# Redesigning a two-helix face against an acidic, loop-built site: a round-by-round walkthrough

Target, a low-complexity protein from Sphingomonadaceae (possibly one domain of it): MKIYTSAGQELLDTGDDRSGHDLDSIDLSGRDLRHANLEGFNFSDASLRSVDLRNADLYWAIMFRADLTDADLRDAVLRGADLKEARLAGADLRGANLTQDNVGGATQLQGACLANAKLQGALLTGAKYNDATQFPQGFDPEDQGMKKVTR

Starting binder, a 70-residue minibinder: MSEKSEEQRKRDRKYEMLLTQFEPYLDKFLRLYAALASGSVEATEYNLSKLAFNFNKTIETARKIKEVLQ

Folding the sequences together gives this model.
Amino acid sequence: MKIYTSAGQELLDTGDDRSGHDLDSIDLSGRDLRHANLEGFNFSDASLRSVDLRNADLYWAIMFRADLTDADLRDAVLRGADLKEARLAGADLRGANLTQDNVGGATQLQGACLANAKLQGALLTGAKYNDATQFPQGFDPEDQGMKKVTR
Amino acid sequence: MSEKSEEQRKRDRKYEMLLTQFEPYLDKFLRLYAALASGSVEATEYNLSKLAFNFNKTIETARKIKEVLQ
Repeated sequence: MKIYTSAGQELLDTGDDRSGHDLDSIDLSGRDLRHANLEGFNFSDASLRSVDLRNADLYWAIMFRADLTDADLRDAVLRGADLKEARLAGADLRGANLTQDNVGGATQLQGACLANAKLQGALLTGAKYNDATQFPQGFDPEDQGMKKVTR
Repeated sequence: MSEKSEEQRKRDRKYEMLLTQFEPYLDKFLRLYAALASGSVEATEYNLSKLAFNFNKTIETARKIKEVLQ
């Protein structure tokens, strides 16, 4: 499968999956995916450690249990993304947009680990979290407009 | 504690992954359908293609779940 920027330039060829946007369990750790068009991509269980996703379009992306440890997500669009149980420890989310999609669907962070993540300037209004979600020290999800859920 | 082999644990993770993927595809499909039906979003090529995408992913995910159970 080939991944493109939003401008249509080829960034890389995964060589493994040709079904529509399905990259579950793939290892793209350390790759340069800046400005990538990843709208609706499935990265469930993927290894994305230390990936560069600055300015990537991850609208509606599924990253359930994805490992995004130390990923650079600055200014990424994550509206309506599924990040349930994702590992975002040390990830840089400054300026990232994690608000709802265009039809009221929330970005989901239940069970995600955001320990030591950088969240300054991140837009988190309406994003869902639960008791299993871990935040950086001193971070208050309610002050950021996040919605606590039981699941 | 887990009594399962590593291979069994990988299958269990795949099944769990597929079960949890189904819900967001279906939810996005249903929300987008409701918004189109009510007129709160326009029936643009973009919105119609996203409707079809999420519906197709819902069906594909159901097929994959069936395969794991066989």

The structures and outcomes below all come from a structure prediction model; no assay has measured any of this binding.

The site is made of target loops. It is rich in acids (D22, D24, E39, D45, D82, E85), with two bases, R65 and K84, among them. Between the charges lie greasy and aromatic side chains: W60, I62, F64 and V103. The polar N42 and S44 sit near D45, and G40 and G104 offer exposed backbone.

The binder covered this with two helices. On helix 1, K14 paired with the target's D24, R13 with D45 and E16 with R65, while M17, T20, Y25, K28 and R31 lay against the surface further along. On helix 2, K50 paired with E39 and K64 with D22, and F53 rested on H21 and G40. Each round tested one swap on the template, meaning the best design so far.

## Round 1: Q21V

Q21 is on helix 1 of the binder, where its side chain hydrogen-bonded to the target's N42 and S44. The swap put a small, greasy valine there.

Predicted binding was improved, so V21 joined the template. V21 gave up both hydrogen bonds and rested on the target's I62 instead. R31 also lost its bond to the backbone of G104. The likely gain was a greasy side chain meeting a greasy neighbor.

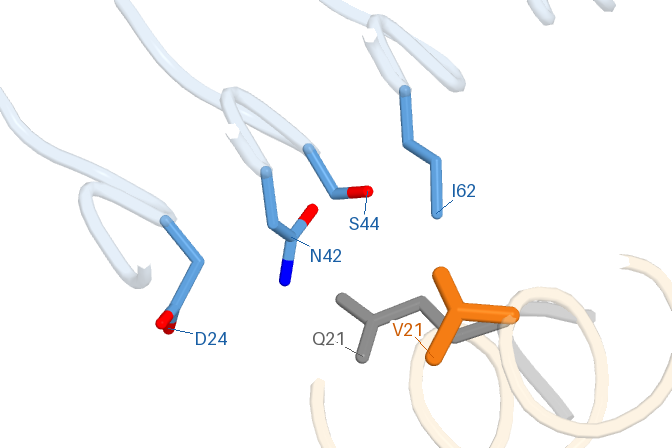
Close-up of Q21V, with target residues D24, N42, S44 and I62. Here and below, any dashes link polar atoms that lie close in one sampled model; the text counts only contacts that most of the models share.

In this and the other close-ups, the old side chain is gray, the new one orange and the target blue.

## Round 2: K50R

K50, on helix 2, formed a salt bridge with the target's E39 and lay against W60. Arginine kept the positive charge on a larger head group.

Predicted binding was unchanged, and the template stayed as it was. R50 held the same salt bridge and the same contact with W60. With charge and partners both preserved, a similar result is easy to accept.

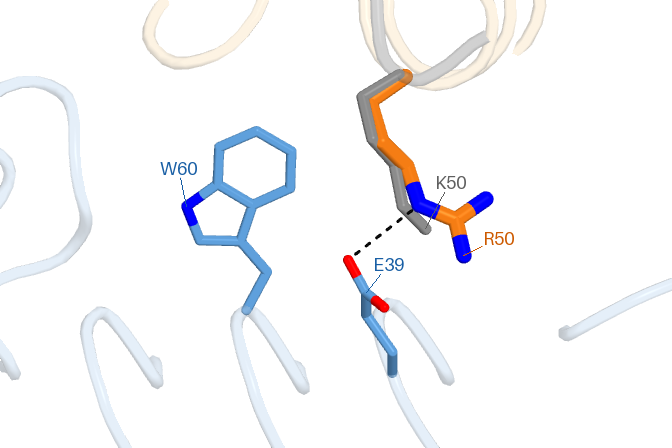
Close-up of K50R, with target residues E39 and W60.

## Round 3: M17R

M17, on helix 1, nestled against the target's D24 and S44. Arginine replaced a flexible, greasy side chain with a long, charged one.

Predicted binding was reduced, and M17 was kept. R17 made only glancing contact with D24, S25 and D45, and R13 lost its contacts with R65, including a hydrogen bond from its own backbone. A35 did gain a contact with V103. The loss of close contact around M17 probably outweighed that.

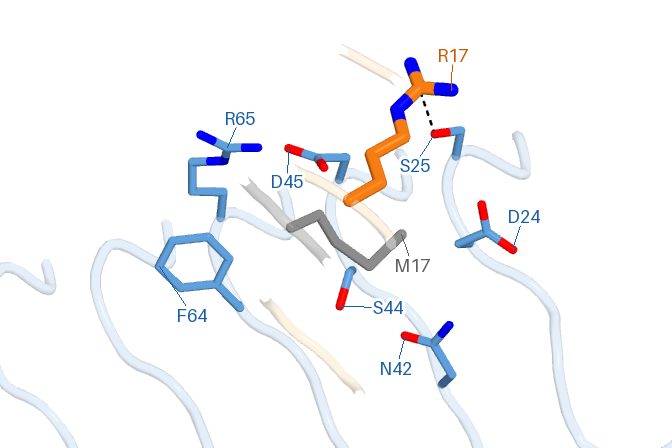
Close-up of M17R, with target residues D24, S25, N42, S44, D45, F64 and R65.

## Round 4: K50Y

This round returned to K50, with its salt bridge to E39 and its contact with W60. Tyrosine offered an aromatic ring and a hydroxyl, but no positive charge.

Predicted binding was reduced, so the lysine stayed. Y50 still touched both target residues and hydrogen-bonded to E39. What it lacked was the salt bridge, and the missing charge is the likeliest reason for the drop.

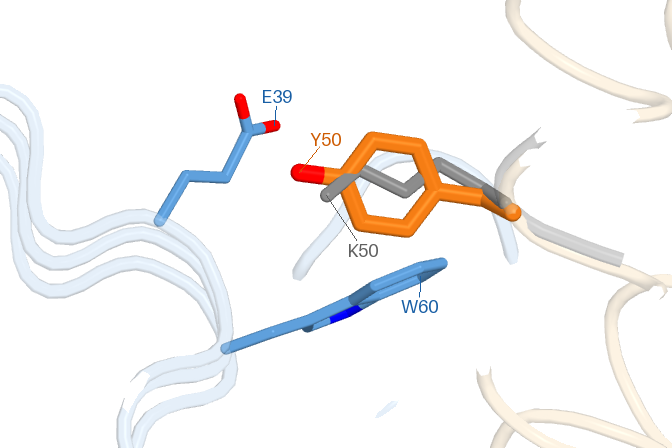
Close-up of K50Y, with target residues E39 and W60.

## Round 5: M17Q

M17 still lay against D24 and S44 of the target. Glutamine is of similar length, but polar and uncharged.

Predicted binding was unchanged, leaving the template as before. Q17 kept both contacts and added hydrogen bonds to S44 and D45. Those new bonds may have done no more than repay the loss of a greasy side chain.

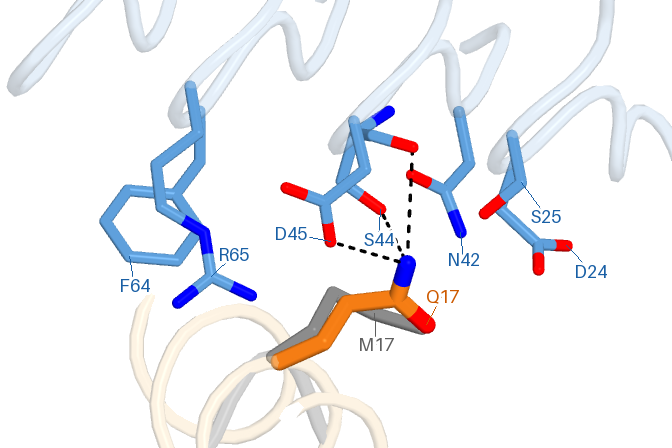
Close-up of M17Q, with target residues D24, S25, N42, S44, D45, F64 and R65.

## Round 6: K28F

K28, on helix 1, ran along the target's W60. Phenylalanine exchanged its charge for an aromatic ring.

Predicted binding was reduced, and K28 remained. F28 still met W60, R31 gained a salt bridge with D101, and L32 and A35 picked up contacts with W60 and V103. K50, however, lost its packing against E39. These contacts don't account for the drop; giving up a positive charge near so many acids may have contributed.

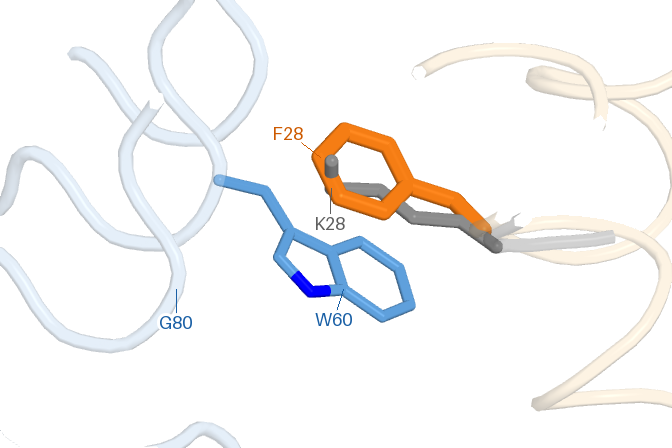
Close-up of K28F, with target residues W60 and G80.

## Round 7: T20N

T20, on helix 1, sat against the target's F64. Asparagine is also compact, but carries a polar amide.

Predicted binding was greatly improved, and N20 entered the template alongside V21. N20 kept the contact with F64. Nearby, V21 gained a contact with N42, and Y25 a hydrogen bond to the backbone of G40. These are modest changes for so large a shift, so the contacts explain it only in part. An amide may simply suit these polar surroundings better.

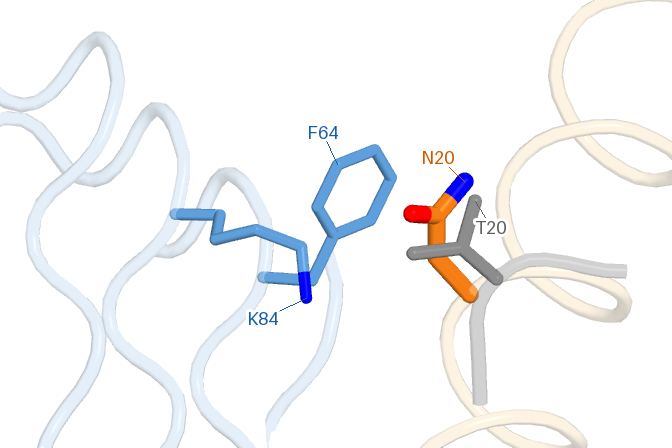
Close-up of T20N, with target residues F64 and K84.

## Round 8: K50R

The lysine-to-arginine swap came up again, now on a template with V21 and N20. K50 still paired with E39 and lay against W60.

Predicted binding was unchanged, and K50 was retained. R50 kept both partners and also reached Y59. Either positive side chain seems able to serve E39, and the added contact brought no visible benefit.

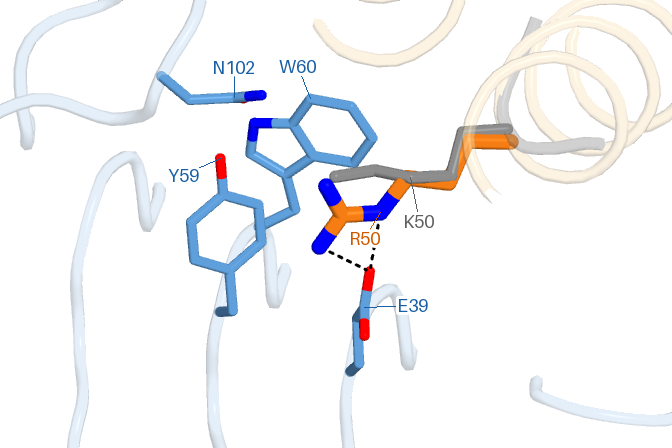
Close-up of K50R on the newer template, with target residues E39, Y59, W60 and N102.

## Round 9: Y46K

Y46, on helix 2, hydrogen-bonded to the target's E39. Lysine brought a positive charge near the same acid.

Predicted binding was unchanged, so Y46 stayed. K46 settled on no lasting partner, not even E39. The tyrosine's bond was probably worth little, perhaps because K50 already served that acid.

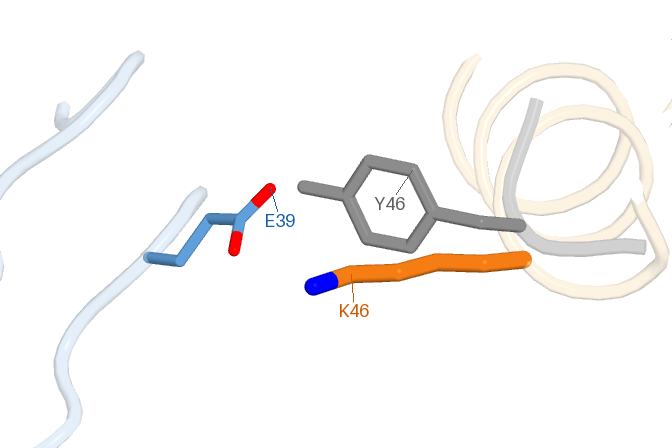
Close-up of Y46K, with target residue E39.

## Round 10: K28F

Here K28F was tried on the newer template, where K28 again lay along W60.

This time predicted binding was unchanged, and K28 was kept. F28 stayed on W60, while R31 formed a salt bridge with D101 and a hydrogen bond to the backbone of V103, losing its contact with G105. The aromatic pairing and the new R31 bonds may have offset the lost charge, but the position clearly depended on its context.

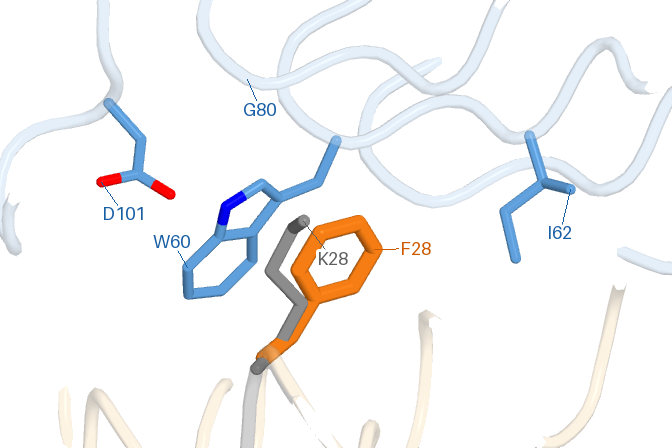
Close-up of K28F on the newer template, with target residues W60, I62, G80 and D101.

## Round 11: N20D

N20 rested against the target's F64. Aspartate has nearly the same size and shape, but a negative charge in place of the neutral amide.

Predicted binding was greatly reduced, and N20 stayed. The model no longer placed the binder with confidence, so no new contacts can be read. With size nearly constant, charge is the obvious suspect: another acid probably fared badly beside a target surface already full of them.

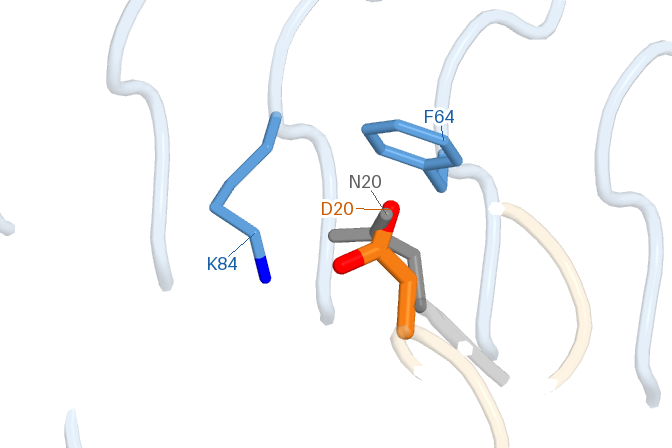
Close-up of N20D, with target residues F64 and K84.

## Round 12: V21I

V21 touched the target's N42 and I62. Isoleucine is just as greasy, but one carbon larger.

Predicted binding was reduced, leaving valine in place. I21 kept I62 but lost N42, and Y25 lost its hydrogen bond to the backbone of G40. The extra bulk may have fitted less well here.

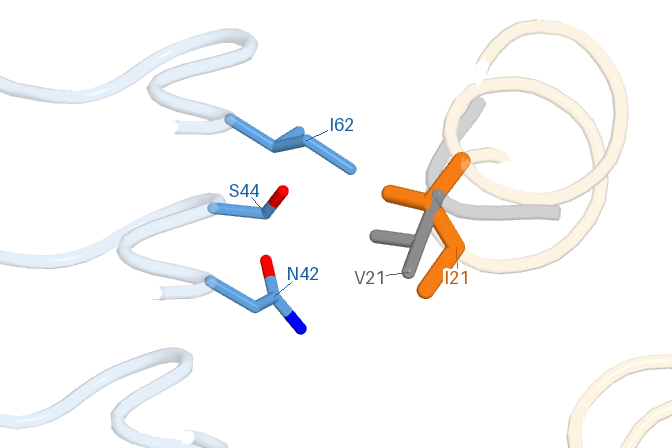
Close-up of V21I, with target residues N42, S44 and I62.

## Round 13: P24N

P24, on helix 1, lay against the target's I62. Asparagine is polar and can form hydrogen bonds through its side chain.

Predicted binding was improved, and N24 joined V21 and N20 in the template. N24 kept I62 and added both contact and a hydrogen bond with D82. N20 now hydrogen-bonded to D82 and K84 as well. This new polar network is the probable source of the gain.

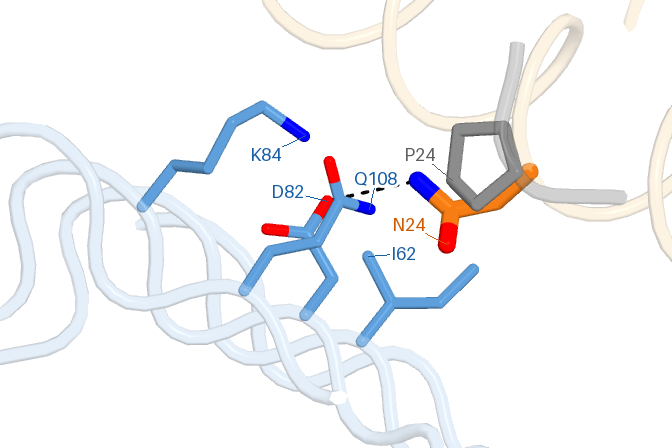
Close-up of P24N, with target residues I62, D82, K84 and Q108.

## Round 14: M17R

M17R was repeated on the updated template, where M17 still lay against D24 and S44.

Predicted binding was unchanged, and M17 held its place. R17 now formed salt bridges with D24 and D45 and a hydrogen bond to S25, but it sat close to the like-charged R65. Y46 gained packing on E39, while K50 lost its salt bridge there. The new attractions were probably offset by these costs.

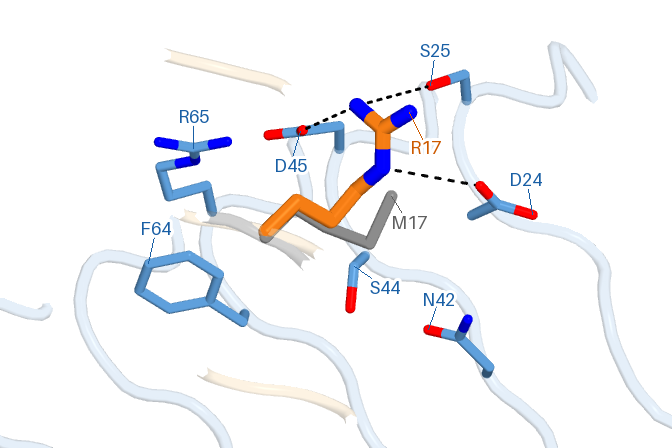
Close-up of M17R on the updated template, with target residues D24, S25, N42, S44, D45, F64 and R65.

## Round 15: F53W

F53, on helix 2, rested on the target's H21. Tryptophan offered a larger aromatic surface.

Predicted binding was unchanged, so F53 remained. W53 covered both H21 and G40, but V21 lost N42 and Y25 lost its bond to the backbone of G40. The wider contact may have been bought at its neighbors' expense.

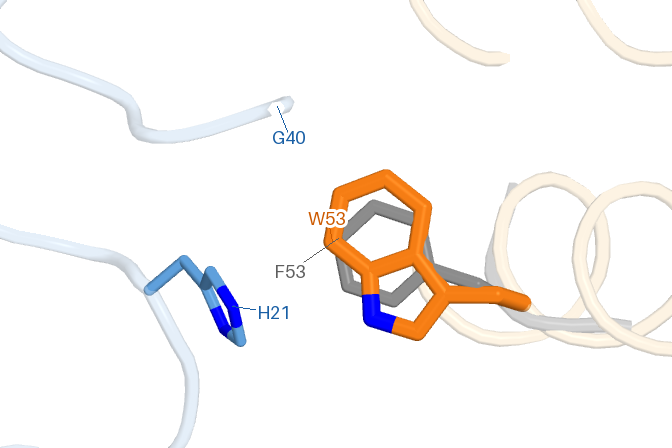
Close-up of F53W, with target residues H21 and G40.

## Round 16: Y46L

Y46 still hydrogen-bonded to E39 of the target. Leucine is greasy and cannot form that bond.

Predicted binding was unchanged, and the template stood. L46 had no steady partner on the target. As with lysine here, losing the bond to E39 carried no visible cost, which suggests a minor role for this position.

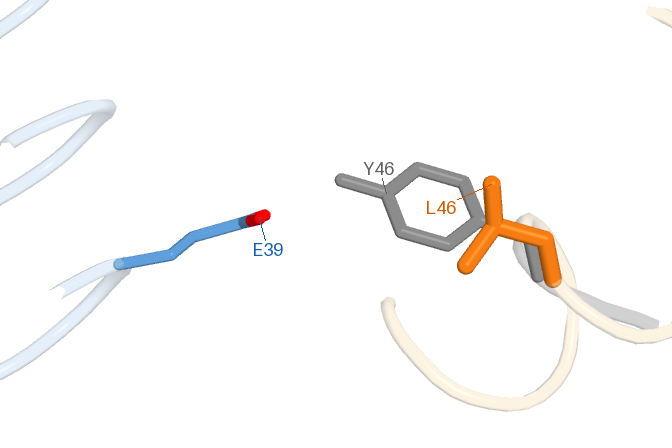
Close-up of Y46L, with target residue E39.

## Round 17: Y25H

Y25, on helix 1, touched I62 and hydrogen-bonded to the backbone of G40. Histidine is a smaller, more polar ring.

Predicted binding was unchanged, so tyrosine was kept. H25 stayed on I62 without the bond to G40, and V21 lost its contact with N42. Contact with I62 may be the part that matters most here.

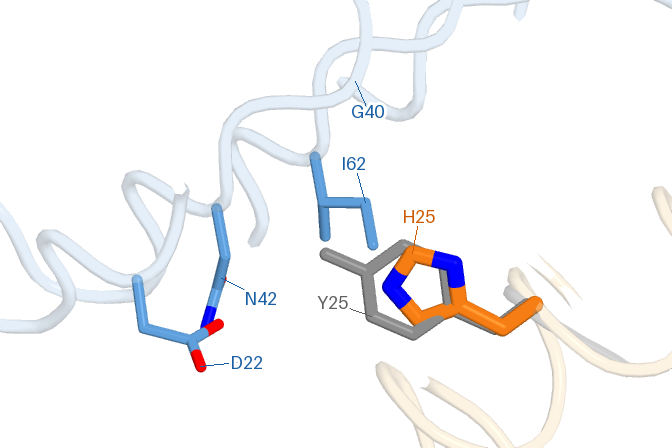
Close-up of Y25H, with target residues D22, G40, N42 and I62.

## Round 18: Y25F

The last swap removed only the hydroxyl of Y25, the group that reached G40.

Predicted binding was unchanged, and Y25 stayed. F25 kept its place on I62 and lost the bond to G40, so that bond probably added little.

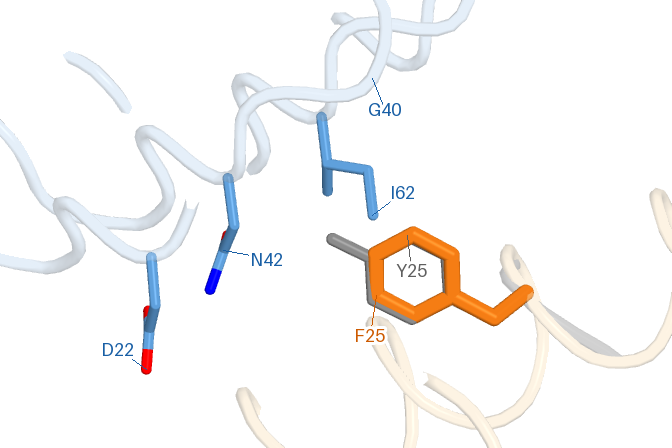
Close-up of Y25F, with target residues D22, G40, N42 and I62.

## The final design

The best design carried three swaps, Q21V, T20N and P24N, all on helix 1. Its predicted binding was greatly improved over the start, and its modelled interface was confident.

Final binder: MSEKSEEQRKRDRKYEMLLNVFENYLDKFLRLYAALASGSVEATEYNLSKLAFNFNKTIETARKIKEVLQ

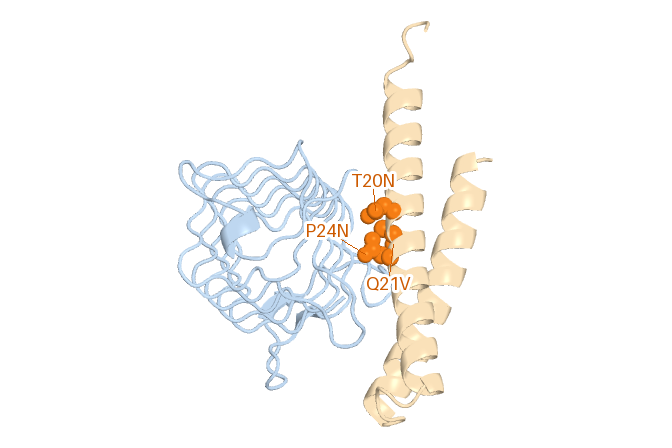
The whole final complex, target pale blue and binder pale orange, with the side chains that differ from the start as orange spheres.

## What this target wants from a binder

The predictions favor a helix 1 that mixes small polar and small greasy side chains. Position 20 wants a neutral, polar one: asparagine far outdid threonine, and aspartate was ruinous. Position 24 favors asparagine, which can reach D82, over proline. Position 21 favors valine against I62; glutamine and the bulkier isoleucine both did worse.

On helix 2, position 50 wants a positive charge facing E39. Lysine and arginine were interchangeable, and tyrosine was worse.

Other positions were tolerant. At 25, any of three aromatic rings resting on I62 sufficed, and at 53 either phenylalanine or tryptophan served against H21. Position 46 accepted very different side chains. Positions 17 and 28 depended on context: M17R and K28F each lowered predicted binding on an earlier template but not on a later one, so methionine and lysine are the safer choices.

Above all, avoid placing a new negative charge against this acidic surface near position 20, and don't count hydrogen bonds as gains in themselves. Several came or went here with no change in predicted binding.